# Designing a nanobody against the rhodanese domain of DUSP10

Our target was the rhodanese domain of human dual specificity protein phosphatase 10: PSQGPVIIDCRPFMEYNKSHIQGAVHINCADKISRRRLQQGKITVLDLISCREGKDSFKRIFSKEIIVYDENTNEPSRVMPSQPLHIVLESLKREGKEPLVLKGGLSSFKQNHENLCD

We began with this nanobody, numbered sequentially along its chain: EVQLVESGGGLVQPGGSLRLSCAASGFTSNIIIVGWFRQAPGQEREFVALISIRSGSTDYSDSAKGRFTISRDNAKNTVYLQMNSLKPEDTGVYFCAAFERLSEGGSNWVHFYWGQGTQVTVSS

Predicted starting complex, target first:
């Protein structure tokens, strides 16, 4: 049983399916309507997790760190309010969580850590 | 600029024990998760163990469960890997790795780092 951090991949599902950090939970944030509803607080991050195992992992996060990533965002100033990364982070903060962001996203991570990706 | 420095490796007979240390140079309050990985010659690095610095929660690979223990010493800001009942297949270079919180204006951004590794050899 894993007790490591919850790693959240907020990229489109097609990109997640091609490659992702081992154990990462996918958030179904591909369309504007889902993003807008998440921004407005009408739904939660849990609602957008695409599989049951991911939902179960997310529910156990009271004692775990949450790390969120996208493809390649490298600087806080480059995160536009309309981007999935920003929206997911803000939604988690509204839920009382303290999410962290992986600098440089999957692209940077893969350069030196490809063996940790599926 | 944080650097991870591993120590404690060496030559040991099967059944023996070693304790590896991972220390961060500079200010260590920004390290949030520390892990150990190992790499045998010609093989990919594999996960061994990890610990959350804040919560103390731990996780282990199947091969490490029951024999290895990851822990921290708050007084020394150091993470340890106690390895007992060592086997020849445990031979390899052991790397410490960490997620470090970046302090860009109070940012919640993290970066993942490797240390340089310490050699563990289990041989009669």
């Amino acid at each position: 049983p894993s007790q490591g951090p919850v790693i959240i991949d907020c990229r489109p599902f097609m990109e997640y399916n091609k490659s992702h950090i081992q154990g990462a939970v996918h958030i179904n944030c591909a369309d504007k309507i889902s993003r807008r509803r998440l921004q407005q607080g009408k739904i939660t991050v849990l609602d957008l997790i695409s599989c049951r195992e991911g939902k179960d992992s997310f529910k156990r996060i009271f004692s775990k760190e949450i790390i969120v990533y996208d493809e390649n965002t490298n600087e806080p100033s480059r995160v536009m309010p309309s981007q999935p990364l920003h929206i997911v982070l803000e939604s988690l903060k509204r839920e009382g969580k303290e999410p962290l962001v992986l600098k440089g996203g999957l692209s940077s991570f893969k350069q030196n850590h490809e063996n940790l990706c599926d | 600029e944080v650097q991870l420095v591993e120590s404690g490796g060496g030559l040991v007979q099967p059944g023996g024990s070693l304790r590896l240390s991972c220390a961060a140079s500079g200010f260590t309050s920004n390290i949030i998760i520390v892990g150990w990985f190992r790499q045998a010659p010609g093989q990919e690095r594999e996960f061994v163990a990890l610990i959350s610095i804040r919560s103390g929660s731990t996780d282990y690979s199947d091969s490490a469960k029951g024999r290895f223990t990851i822990s921290r010493d708050n007084a020394k800001n150091t993470v340890y890997l106690q390895m007992n009942s060592l086997k020849p297949e445990d031979t390899g270079v052991y790397f410490c790795a960490a997620f470090e919180r970046l302090s860009e204006g109070g940012s919640n951004w993290v970066h993942f780092y490797w240390g340089q590794g310490t050699q563990v050899t289990v041989s009669s």

Every structure and binding effect here was computed, and only experiments could confirm them.

## Trial 1

We swapped nanobody Thr58 to Tyr and Phe99 to Met. Thr58, in CDR2, grazed target Gln3, while Phe99, in CDR3, rested on target Ile67. With these swaps, the nanobody was expected to bind less tightly than the starting design, which remained the reference. No reliable pose emerged, so contacts could not tell us why.

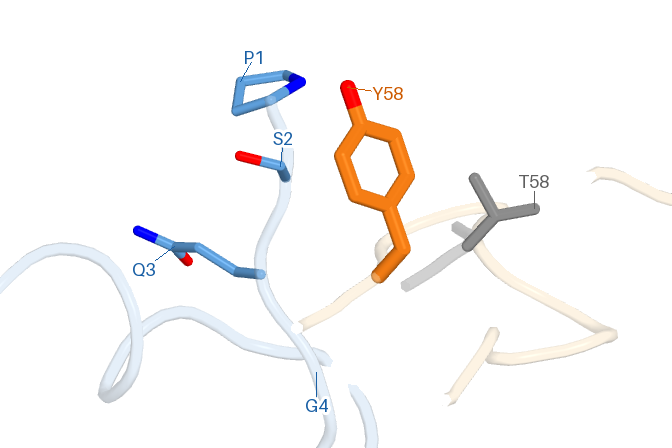
Thr58 to Tyr near target Ser2 and Gln3, with the old side chain gray, the new one orange and target residues blue. In every panel, a dashed line is a polar contact in that particular model; the text goes by what most predictions agree on, which may be fewer bonds.

## Trial 2

In CDR2, we changed Ser52 to His and Thr58 to Leu. Ser52 hydrogen-bonded to target Glu65, and Thr58 skimmed target Gln3. The pair was predicted to be neutral for binding, and we left it behind. His52 kept the bond and leaned on target Ser63 and Glu65, while Leu58 found no lasting partner.

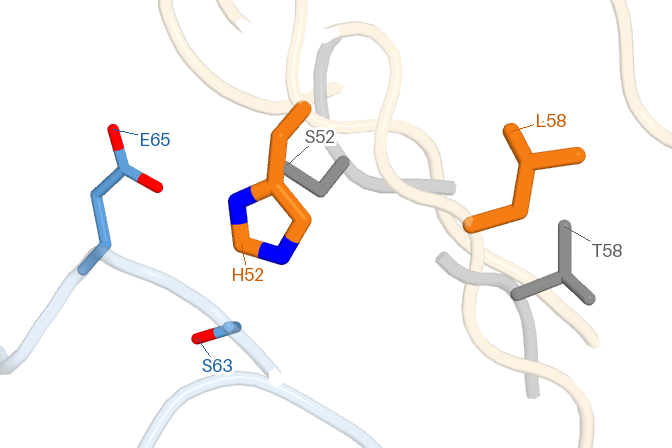
Ser52 to His and Thr58 to Leu, with target Ser63 and Glu65.

## Trial 3

In CDR3, we swapped Asn108 to Asp and Trp109 to Leu. Asn108 touched target Leu100 and paired backbones with Val101. Trp109 spread across target Thr73 through Pro76, Val79, Val101 and Lys103.

The computed effect on binding was favorable, and this became the reference. Asp108 preserved its predecessor's contacts, Leu109 retained target Pro76, Val101 and Lys103, and nanobody Arg54 gained a salt bridge to target Glu98. Perhaps leucine covered the useful part of the patch with less crowding, though neither swap was tested alone.

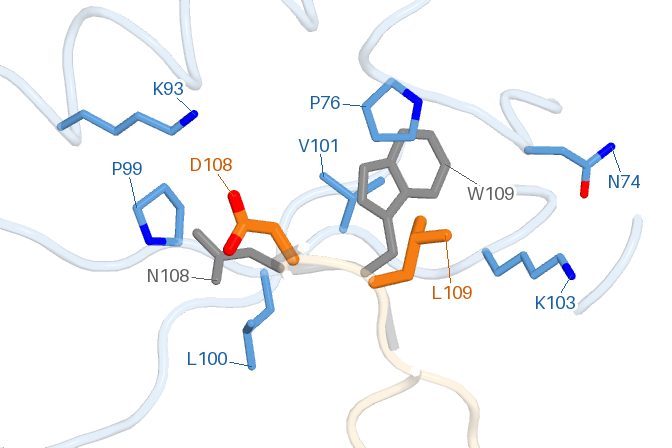
Asn108 to Asp and Trp109 to Leu, with target Pro76, Leu100, Val101 and Lys103.

## Trial 4

Next came Glu100 to Ala, at a CDR3 position with no steady hold on the target. In silico, affinity declined relative to the reference. Alanine made no stable contact either, but nanobody Val110 lost target Ile67, and Phe112 lost its backbone hydrogen bond to target His113. The glutamate, which we kept, may have supported the loop's shape.

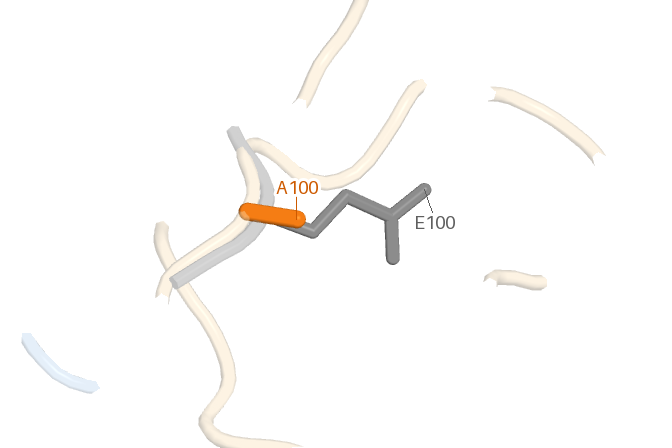
Glu100 to Ala, with no target residue near enough to draw.

## Trial 5

We paired Ile33 to Asn in CDR1 with Val110 to Ile in CDR3. Ile33 lay against target Pro5 and Glu65. Val110 nestled among target Ile67, Leu100 and Leu102, its backbone hydrogen-bonded to those of Val101 and Lys103.

With both swaps, predicted binding weakened sharply, leaving no trustworthy pose. Either lost hydrophobic contact at 33 or extra bulk at 110 could have been responsible.

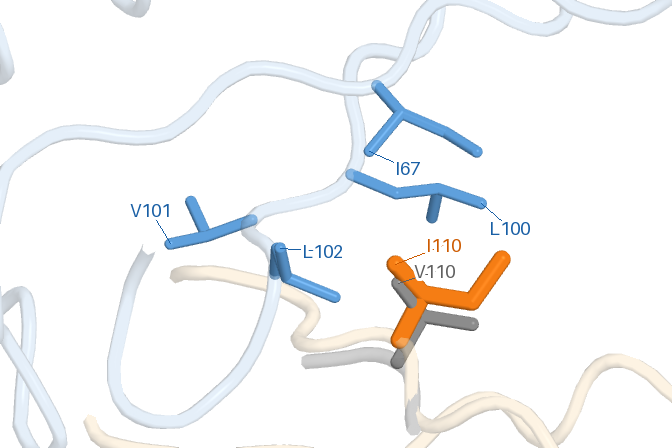
Val110 to Ile, with target Ile67, Leu100, Val101 and Leu102.

## Trial 6

We then swapped Leu102 to Phe in the nanobody's CDR3, where leucine touched target Lys103. The nanobody was expected to bind slightly more tightly, and it became the reference. Phe102 met the same lysine, possibly offering its long side chain a broader surface. Nanobody Arg101 also reached target Leu100, and Ser107 hydrogen-bonded to the backbone of target Ser77.

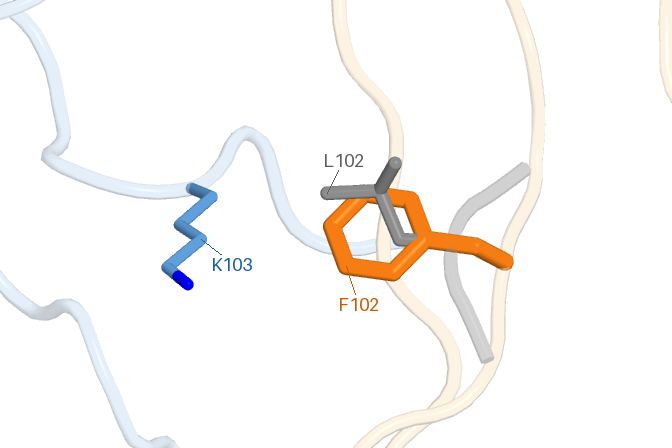
Nanobody Leu102 to Phe, beside target Lys103.

## Trial 7

Here we combined Ile32 to Lys in CDR1 with Val110 to Leu. Ile32 only brushed target Glu65 and Leu100, whereas Val110 sat in the hydrophobic patch around target Ile67. The combination was predicted to be strongly detrimental, and its pose was uncertain. Leucine may have crowded the backbone pairing, but we could not rule out the lysine.

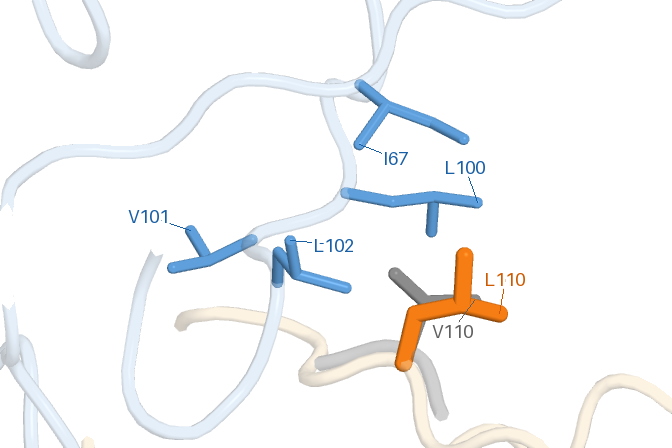
Val110 to Leu, with target Ile67, Leu100 and Leu102.

## Trial 8

We swapped nanobody Ser52 to Gln and Val110 to Phe. The serine bonded to target Glu65, and the valine contacted target Ile67, Leu100 and Leu102. The modelled effect was severely detrimental, with no dependable pose. Since position 52 had accepted histidine, the large ring at 110 seemed the likelier cause.

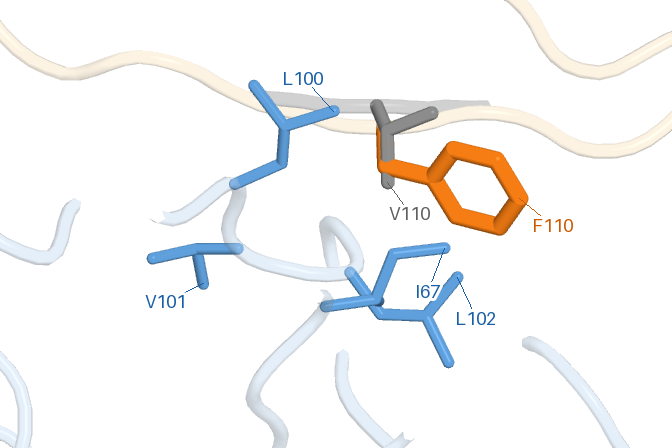
Val110 to Phe, with target Ile67 and Leu100 through Leu102.

## Trial 9

What about Ile32 to Tyr with Ser52 to Tyr? Nanobody Ile32 grazed target Glu65 and Leu100, and Ser52 bonded to that glutamate. In silico, affinity fell below the reference's. Tyr32 hydrogen-bonded to target Glu65 and Tyr52 met target Phe62, but the pose shifted, and nanobody Ile33 and Leu50 lost contacts. The rings apparently found partners at their neighbors' expense.

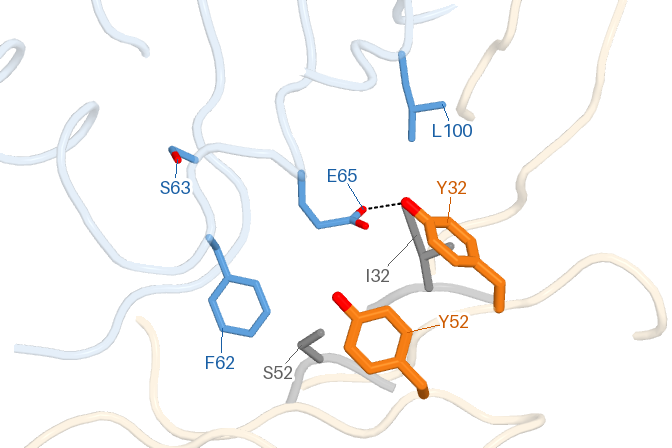
Ile32 to Tyr and Ser52 to Tyr, with target Phe62, Glu65 and Leu100.

## Trial 10

We tried nanobody Val110 to Asp alone, replacing the side chain that lay among target Ile67, Leu100 and Leu102. With aspartate, predicted binding weakened greatly, and no credible pose remained. Here the loss belonged to position 110, probably because burying a charge among hydrophobic side chains is costly.

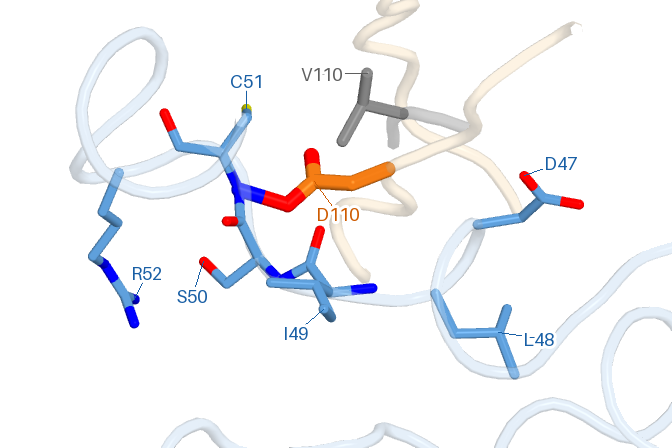
Val110 to Asp, with the old nanobody laid onto the new pose near target Asp47 through Arg52.

## Trial 11

In CDR3, we changed Ser107 to Tyr and Asp108 to Asn. Ser107 touched target Pro76 and bonded to the Ser77 backbone, while Asp108 paired backbones with target Val101.

The nanobody was expected to bind about as tightly, so the reference stood. Tyr107 reached target Leu89 and Lys93 and hydrogen-bonded to His86. However, nanobody Phe102 and Gly105 lost their contacts, which may have cancelled the gain.

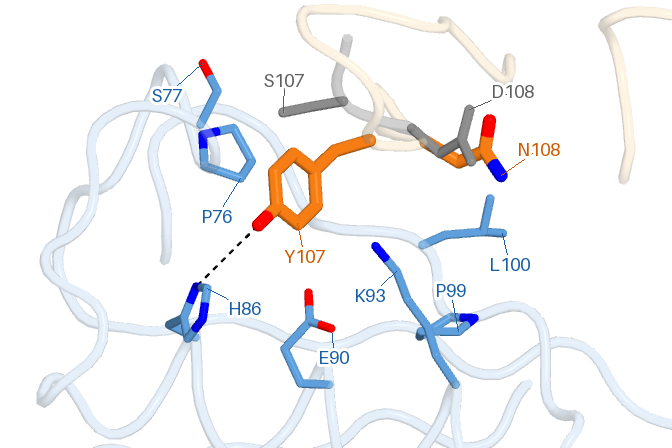
Ser107 to Tyr and Asp108 to Asn, with target Pro76, His86, Lys93 and Leu100.

## Trial 12

We combined Arg54 to Ser in CDR2 with Val110 to Leu. Arg54 formed a salt bridge with target Glu98, and Val110 occupied the patch around target Ile67. Relative to the reference, this was predicted to be highly detrimental, and the pose was unresolved. Removing the bridge might have mattered, although leucine at 110 had now fared badly with different partners.

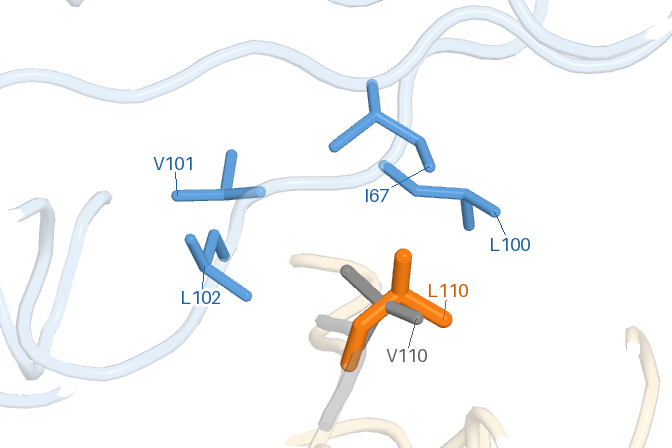
Val110 to Leu, beside target Ile67, Leu100, Val101 and Leu102.

## Trial 13

In CDR3, we swapped Glu104 to Leu and Ser107 to Tyr. Glu104 bridged to target Lys103 but sat near the like-charged Glu75. Ser107 contacted target Pro76 and Ser77.

The computed effect was neutral, and neither swap was kept. Leu104 only brushed target Asn74 and Glu75, while Tyr107 extended to target Leu89. Removing an attraction and a repulsion together may have been an even trade.

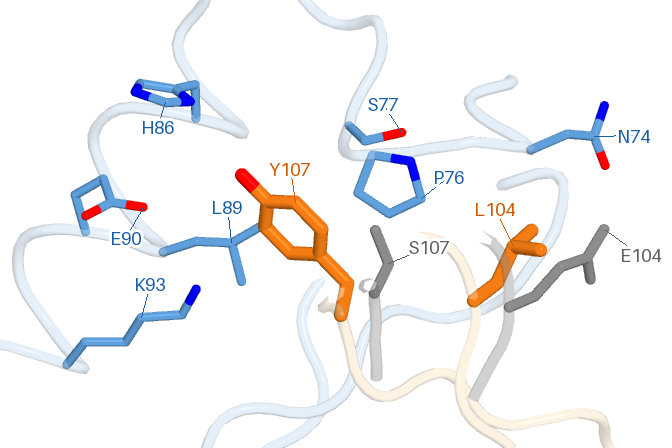
Glu104 to Leu and Ser107 to Tyr, with target Asn74, Pro76, Ser77 and Leu89.

## Trial 14

Still in CDR3, we tried Leu109 to Tyr and Phe112 to Tyr. Leu109 covered target Pro76, Val101 and Lys103, and Phe112 pressed against target Phe109, His113 and Leu116. In silico, affinity dropped far below the reference's, with no convincing pose. Size alone seemed a poor explanation, since nanobody position 109 had once held tryptophan. A badly placed hydroxyl at either site was possible.

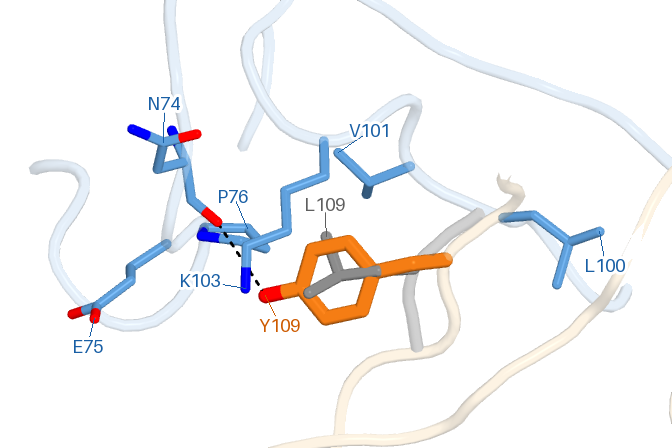
Nanobody Leu109 to Tyr, with target Pro76, Val101 and Lys103.

## Trial 15

We swapped nanobody Ile33 to Val and Asp108 to Asn. Ile33 touched target Pro5 and Glu65, and Asp108 bonded to the backbone of target Val101. Modelled binding held steady, and we kept the reference. Val33 retained only Glu65, while Asn108 preserved the backbone bond, suggesting that charge mattered little there.

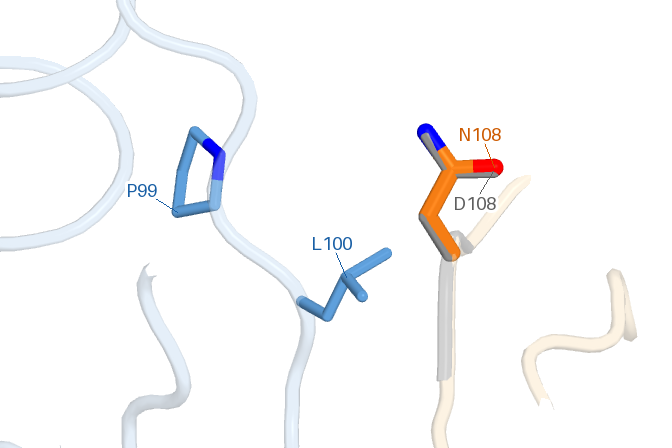
Asp108 to Asn, beside target Pro99 and Leu100.

## Trial 16

We paired nanobody Ile33 to Val with Leu109 to Val. The isoleucine rested on target Pro5 and Glu65, the leucine on target Pro76, Val101 and Lys103. This nanobody was expected to bind less tightly. Val33 lost Pro5, Val109 lost Val101, and CDR3's hydrogen bonds to target Ser77 disappeared. Because Val33 had just been tolerated, the shorter reach at 109 seemed the likelier explanation.

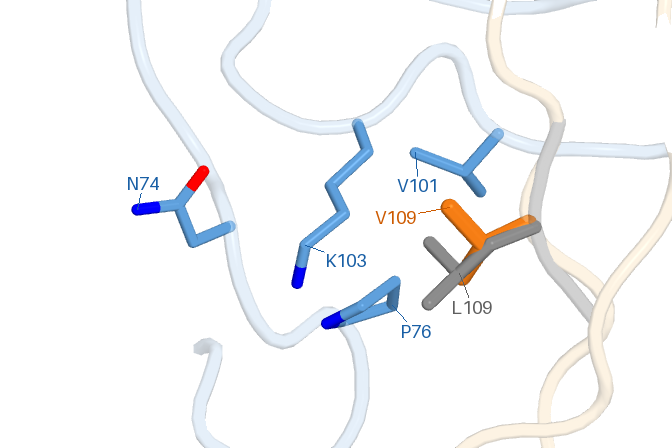
Nanobody Leu109 to Val, with target Asn74, Pro76, Val101 and Lys103.

## Trial 17

We changed nanobody Ile33 to His and Phe112 to Met. Ile33 contacted target Pro5 and Glu65. Phe112 lay against target Phe109, His113 and Leu116, its backbone bonded to the histidine.

With these swaps, predicted binding improved greatly, giving a new reference. His33 met target Phe62 and Glu65, and Met112 kept only target Phe109. In the framework, Glu44 hydrogen-bonded to target Gln22 and Arg45 reached target Leu116, although Glu44 also approached the like-charged target Asp118. Nanobody Val110 gave up its backbone bond to target Lys103. The interface may have settled into a better overall fit, but we could not credit either swap alone.

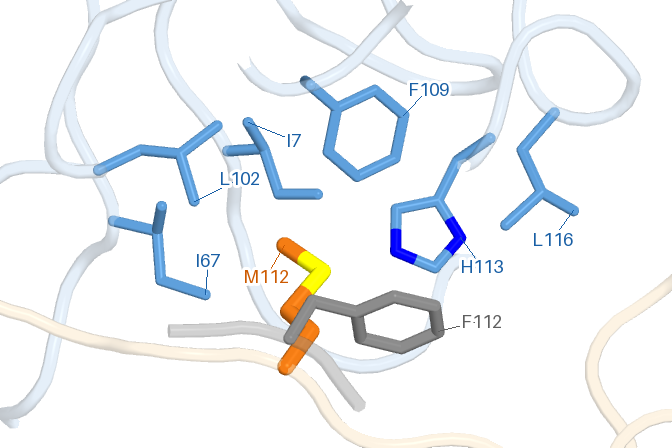
Phe112 to Met, with target Phe109, His113 and Leu116.

## What the target wanted

That design was the best overall, with a confidently modelled interface and far better predicted binding than the start. It carried Ile33 to His, Leu102 to Phe, Asn108 to Asp, Trp109 to Leu and Phe112 to Met: EVQLVESGGGLVQPGGSLRLSCAASGFTSNIIHVGWFRQAPGQEREFVALISIRSGSTDYSDSAKGRFTISRDNAKNTVYLQMNSLKPEDTGVYFCAAFERFSEGGSDLVHMYWGQGTQVTVSS

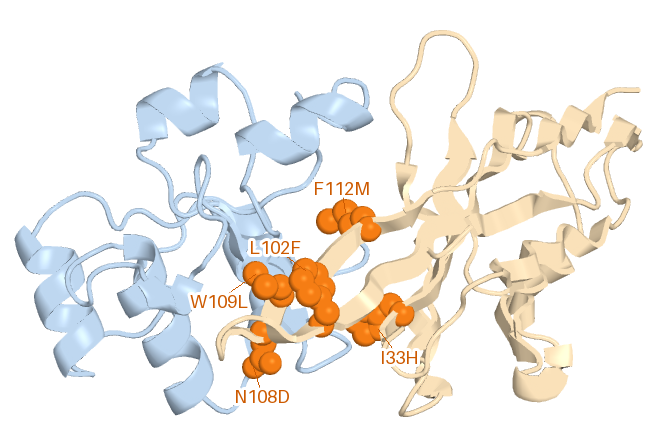
The final complex, with the target pale blue, the nanobody pale orange and side chains that differ from the start as orange spheres.

The predictions favored a CDR3 whose backbone paired with target Val101 through positions 108 and 110, with valine at 110 set against target Ile67, Leu100 and Leu102. Position 108 accepted Asp or Asn. Leucine seemed to suit 109, facing target Pro76 and Val101, and phenylalanine at 102 gave a slight edge beside target Lys103.

They also favored histidine at 33 together with flexible methionine at 112. In that design, nanobody His33, Leu50, Ser52, Ser57 and Asp59 gathered around target Phe62, while framework Arg45 and Trp114 held target Leu116.

The predictions argued against aspartate at 110, and probably anything larger than valine there, though those swaps always had partners. They also disfavored trimming nanobody Glu100 to alanine, placing tyrosines at both 32 and 52, and, in the pairs tried, valine or tyrosine at 109. Extra contacts alone did not ensure better predicted binding, so a side chain apparently had to fit without costing its neighbors too much.